Tuning a minibinder against a Deinococcus VapC toxin

The target is a VapC family toxin from a type II toxin-antitoxin system in Deinococcus.

Target sequence: MTTLAYLDTNALVKLYLPEAGGEEVVKLLDVVDGVVTSTLSYPESRSVFARALDRGLLGEEKYTEVLLAFEQDWPLAVRIEMTETIYRRAGDLMKPHPRLRTMDAVHLASALEAHRKYKLRFLTFDKVLREAAVALLGKKTVE

Starting minibinder, 63 residues: SRREELIEILEFLLENYALSAIAKSTIRKAIRRLEEADDDSLEEAIEFAEEVIRIIEESYRRR

The site on the target is mostly helical, with hydrophobic residues such as L15, L29, V35 and L76 beside polar Q72 and acidic D30, D33 and D73. Nothing here is measured at the bench; structures and outcomes alike are computed. Mutated positions always belong to the binder, and each variant is compared with its parent, the best design so far.

What happens with R to F at position 28 and I to Q at position 55? The arginine hydrogen-bonds to the backbone of target L29 and touches D30, while the isoleucine rests on target P75 and L76.

Prediction: The variant is far inferior by the score, and the parent stays. It cannot be placed reliably on the target. Trading away a hydrogen bond and a hydrophobic contact together may be the cause.

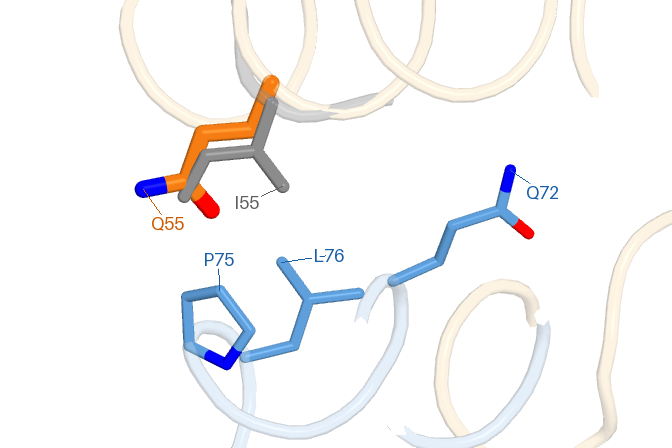
I to Q at position 55 near target Q72, P75 and L76, with the old side chain gray, the new one orange and target residues blue. The close-ups each come from a single predicted structure, whose polar contacts are dashed; the text counts only contacts that most of the models share.

How about A to V at position 21 and R to P at position 63? The alanine, in helix 2, touches target L29; the terminal arginine has no steady partner.

Prediction: Predicted affinity decreases, so neither is kept. Valine reaches target V26 as well as L29 and proline makes no lasting contact, while binder R28 leaves target D30. The contacts do not clearly explain the loss.

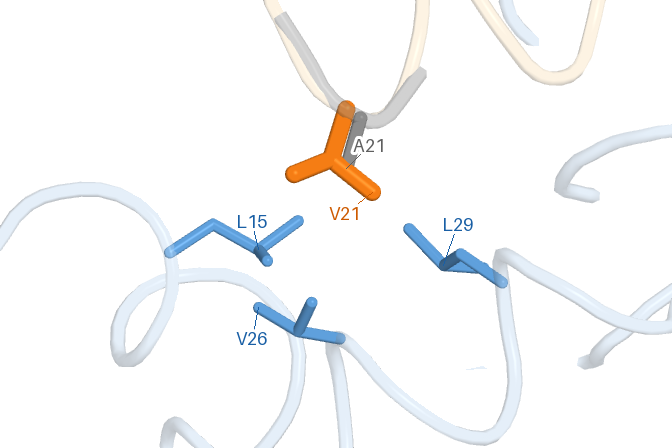
A to V at position 21, with target L15, V26 and L29.

What does S to E at position 25 do alone? This helix 2 serine hydrogen-bonds to the backbone of target L29 and lies against G34.

Prediction: The modelled interaction gets weaker, with no dependable binding geometry, and serine stays. Glutamate is probably too long for a spot so near the target backbone.

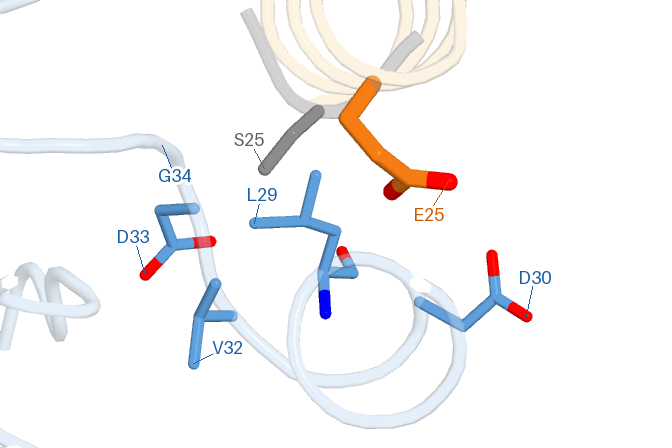
S to E at position 25, with target L29, V32 and G34.

What follows from A to E at position 18 and R to Y at position 33? Neither the loop alanine nor the helix 2 arginine touches the target consistently.

Prediction: This variant is predicted to bind better and becomes the parent. Neither new residue makes steady contact, but binder Y60 now meets target L76 and hydrogen-bonds to the Q72 backbone, while binder S59 stops packing against that glutamine. The benefit seems indirect and cannot be assigned to either mutation.

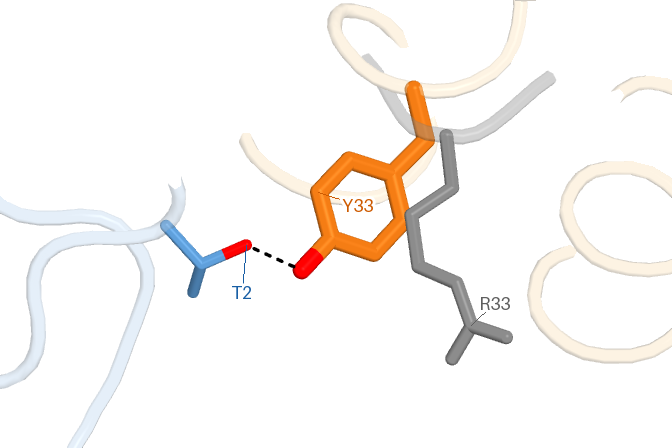
R to Y at position 33, with target T2.

What about Y to K at position 33 and Y to H at position 60? The first tyrosine has no regular partner; the second, in helix 3, touches target L76 and hydrogen-bonds to Q72 and D73.

Prediction: The pair is predicted to bind more weakly, so both tyrosines remain. Lysine finds no partner, and histidine only leans on target Q72. Losing the tyrosine's hydrogen bonds and hydrophobic contact may contribute.

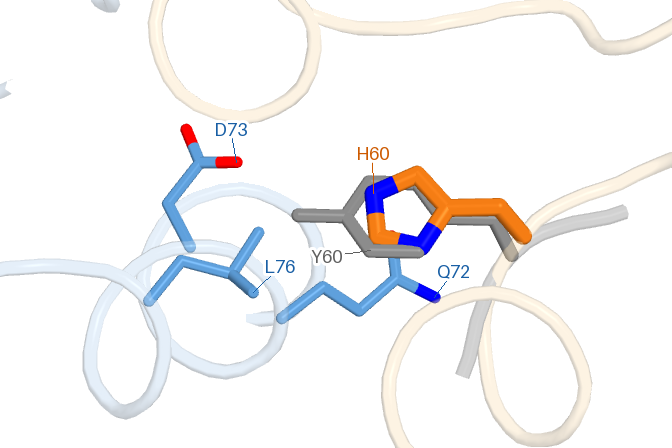
Y to H at position 60, with target Q72, D73 and L76.

How does the binder take S to K at position 20 and A to M at position 21? The loop serine hydrogen-bonds to target D73, and the alanine contacts target L29.

Prediction: Predicted affinity decreases sharply, and the parent stands. No trustworthy arrangement emerges, perhaps because two long side chains crowd the start of helix 2.

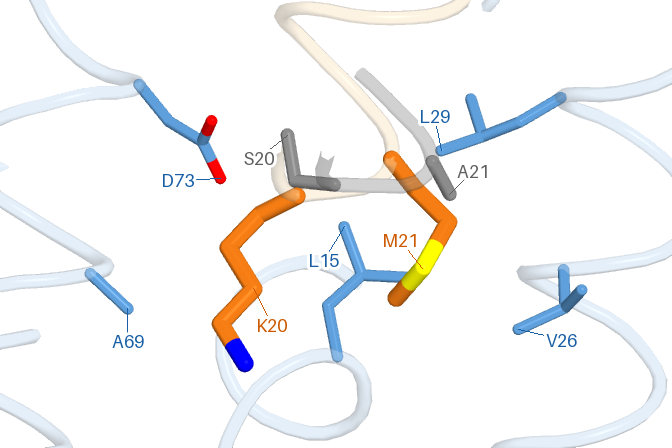
S to K at position 20 and A to M at position 21, with target L15, L29 and D73.

What comes of S to A at position 25 and I to E at position 56? In this parent the serine hydrogen-bonds to the target backbone at L29, V32 and G34, and the isoleucine grazes target L76.

Prediction: Predicted affinity is about unchanged, and the parent is retained. Both new residues only brush the target, and binder Y60 loses its hydrogen bonds. Small size may matter more than the hydroxyl at position 25.

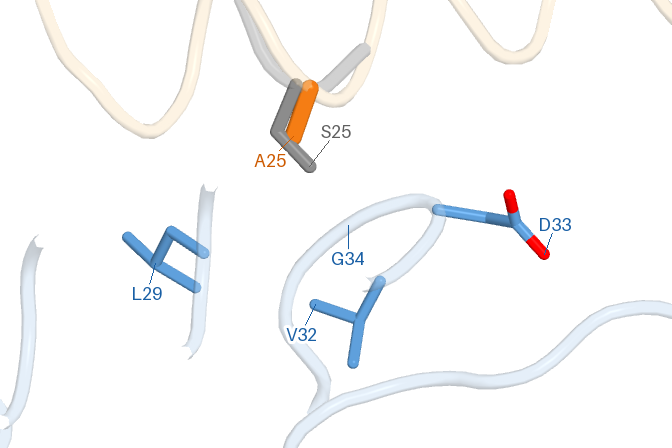
S to A at position 25, with target L29, V32, D33 and G34.

What is the effect of I to L at position 22 and A to S at position 23? In helix 2, the isoleucine nestles against target L15, V35 and D73, while the alanine just reaches target L76.

Prediction: The variant is inferior by the score and is dropped. The binder shifts, leucine trades target L15 for L29, and serine hydrogen-bonds to target D73. Binder S59 and Y60 lose hydrogen bonds, so the shift may cost more than it gains.

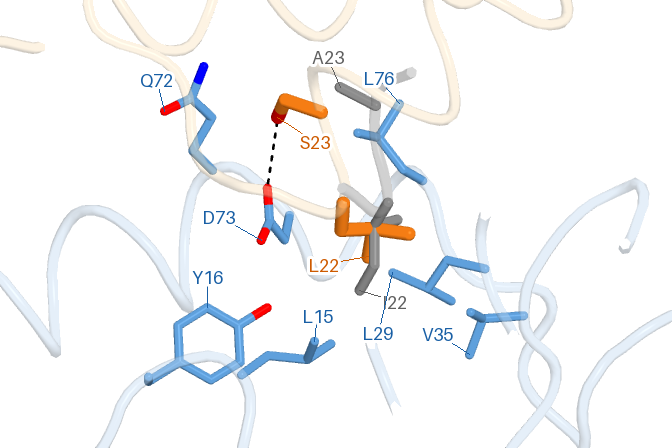
I to L at position 22 and A to S at position 23, with target L15, L29, V35 and D73.

How do A to R at position 23 and Y to T at position 60 fare? The alanine skims target L76, and the tyrosine engages target Q72, D73 and L76.

Prediction: The modelled interaction gets much weaker, so both are discarded. Arginine forms a salt bridge with target D73 and contacts Q72 and L76, but threonine holds nothing steadily. Bulk at position 23, the missing aromatic ring, or both could be responsible.

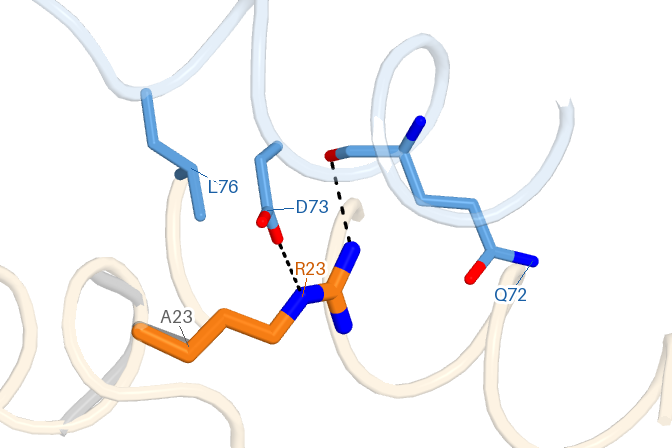
A to R at position 23, with target Q72, D73 and L76.

What about S to Q at position 25 and I to V at position 55? The serine bonds to the target backbone, and the helix 3 isoleucine sits on target L76.

Prediction: This variant is predicted to bind far worse and is set aside. Its placement is uncertain. Like glutamate, glutamine may be too large at position 25, though the shorter valine could also cost packing.

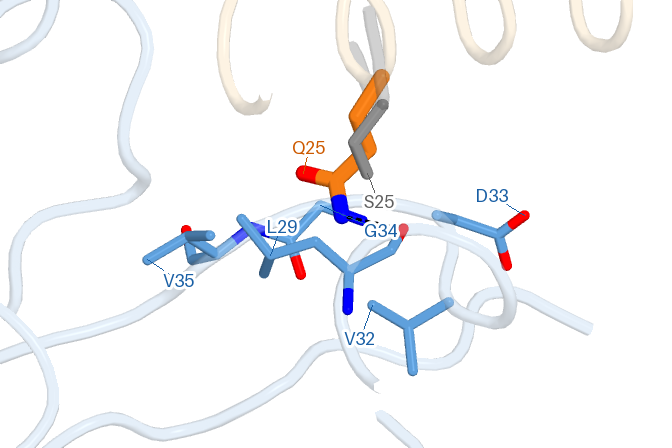
S to Q at position 25, with target L29, V32 and G34.

What happens with A to V at position 23 and K to M at position 29? The alanine lightly touches target L76; the helix 2 lysine lies along target T2 and D33.

Prediction: Predicted affinity decreases, leaving the parent in place. Valine presses on target L76, and methionine keeps only target D33. Binder S25 and Y60 each lose a hydrogen bond. Valine may nudge the helix, and removing a positive charge beside an aspartate may also hurt.

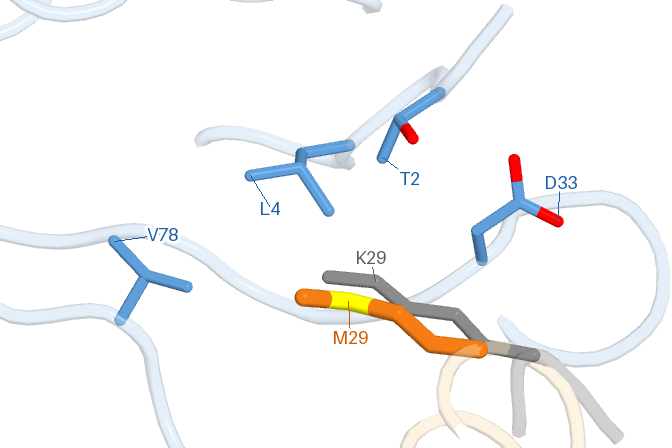
K to M at position 29, with target T2 and D33.

What do I to R at position 22 and Y to L at position 33 bring? The isoleucine contacts target L15, V35 and D73, while the tyrosine has no stable contact.

Prediction: By the score this variant is far inferior, and it is not kept. No reliable complex is modelled. A long, charged arginine probably fits poorly on a largely hydrophobic patch, although its effect is not isolated.

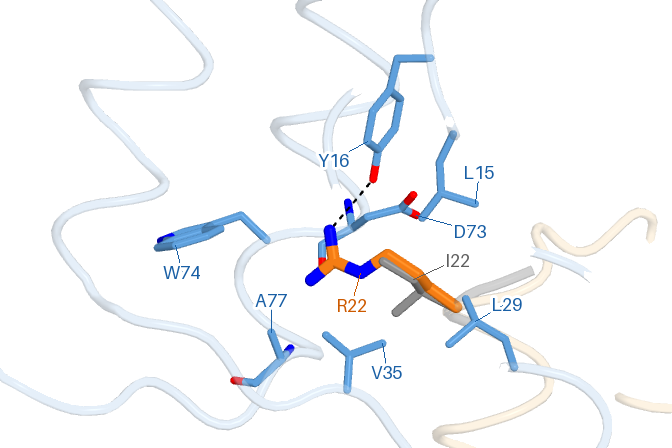
I to R at position 22, with target L15, V35 and D73.

What does S to G at position 20 do alone? The serine, just before helix 2, hydrogen-bonds to target D73.

Prediction: The variant is predicted to bind much more tightly and becomes the parent. The binder shifts, the glycine backbone bonds to target Q72, and the backbone at positions 21 and 22 bonds to target D73. Removing the side chain probably lets that aspartate approach the start of the helix, where free backbone NH groups suit a negative charge.

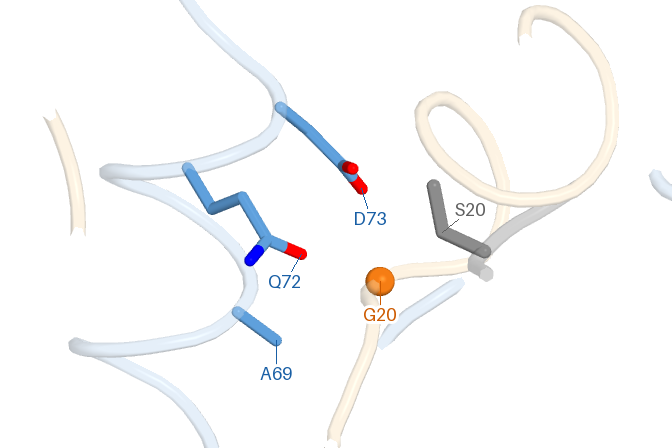
S to G at position 20, with target A69, Q72 and D73.

How about A to I at position 23? The alanine now sits against target Q72, with its backbone bonded to target D73.

Prediction: Predicted affinity decreases greatly, so alanine stays. Isoleucine keeps both contacts and adds target L76, while binder I55 loses target P75. The branched side chain may wedge the surfaces apart.

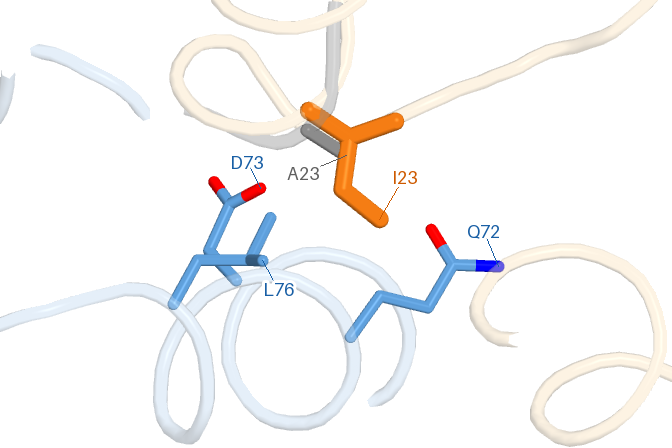
A to I at position 23, with target Q72, D73 and L76.

What follows from A to P at position 21 and I to A at position 27? The alanine touches target L15 and bonds through its backbone to target D73; the helix 2 isoleucine has no steady target contact.

Prediction: The modelled interaction gets stronger, and both mutations carry forward. Proline gives up that hydrogen bond but packs against target L15 and Y16, and binder Y60 bonds to target Q72. Proline suits a helix's first turn and may steady it, though position 27 could share the credit.

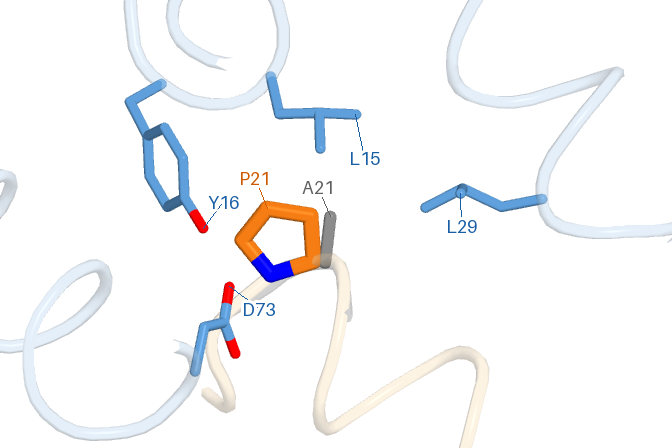
A to P at position 21, with target L15, Y16, L29 and D73.

What is the effect of A to E at position 23? The alanine still contacts target Q72 and, through its backbone, target D73.

Prediction: The variant is predicted to bind much more weakly and is dropped. Glutamate hydrogen-bonds to target Q72 and touches L76, but brings its negative charge close to D73. Binder G20 and S59 lose their bonds to target Q72, suggesting crowding as well as repulsion.

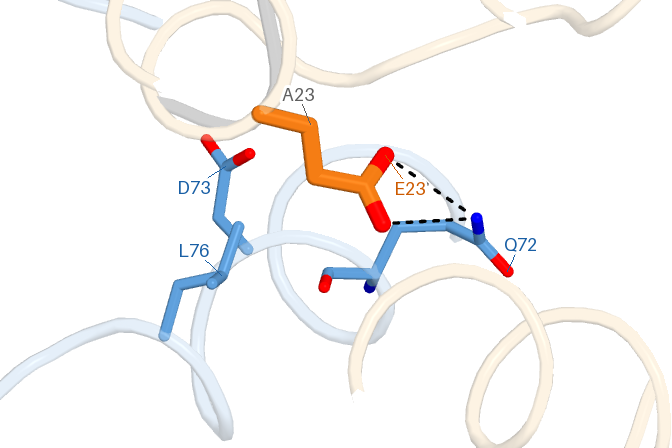
A to E at position 23, with target Q72, D73 and L76.

What if A to E at position 23 comes with S to T at position 59? Like the alanine, this helix 3 serine touches target Q72, and it also hydrogen-bonds there.

Prediction: The combination is far inferior by the score, and the parent stays. Glutamate again lies near target D73, while threonine touches target Q72 without a hydrogen bond. Binder G20 and Y60 lose their bonds to that glutamine too. The same crowding and repulsion probably apply.

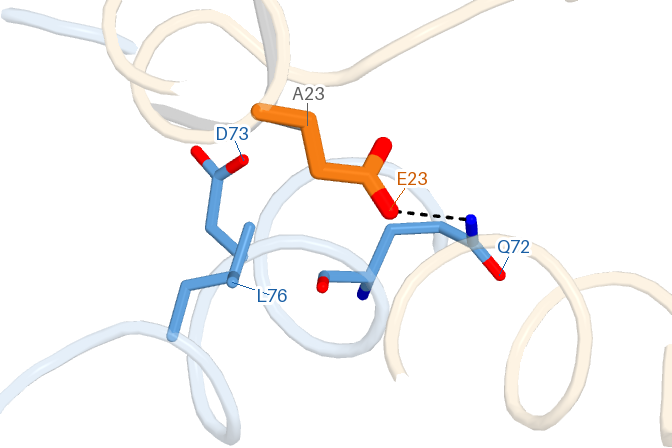
A to E at position 23, beside target Q72, D73 and L76.

The best design overall is predicted to bind far better than the start. It carries A to E at position 18, S to G at position 20, A to P at position 21, I to A at position 27 and R to Y at position 33.

Final sequence: SRREELIEILEFLLENYELGPIAKSTARKAIRYLEEADDDSLEEAIEFAEEVIRIIEESYRRR

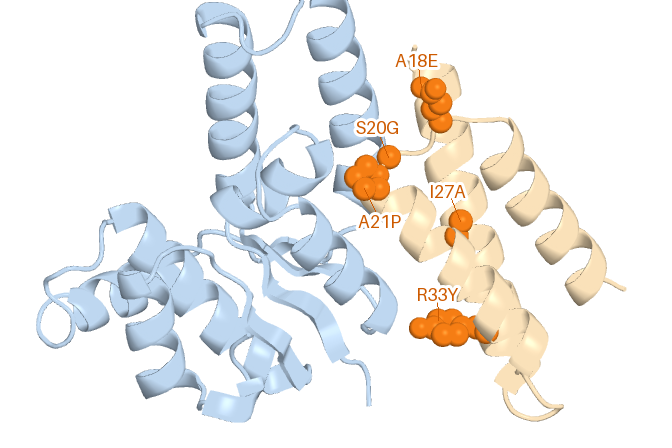
The final complex, with the target pale blue, the binder pale orange and side chains that differ from the start as orange spheres.

The predictions favor a binder that seats the start of helix 2 against target Q72 and D73, using backbone hydrogen bonds. Glycine at position 20 has the clearest support. Proline at position 21 and isoleucine at position 22 cover the hydrophobic target residues L15, Y16 and V35. Position 23 does best as alanine, and position 25 appears to need a small side chain such as serine or alanine.

Around this core, binder K29 and Y33 hydrogen-bond to the target loop at V32 and D33. Helix 3 offers hydrophobic I55 to target P75 and L76, and its hydroxyl-bearing S59 and Y60 to target Q72. The predictions argue against bulk or negative charge at positions 23 and 25 and, less firmly, against long, positively charged residues at positions 20 and 22.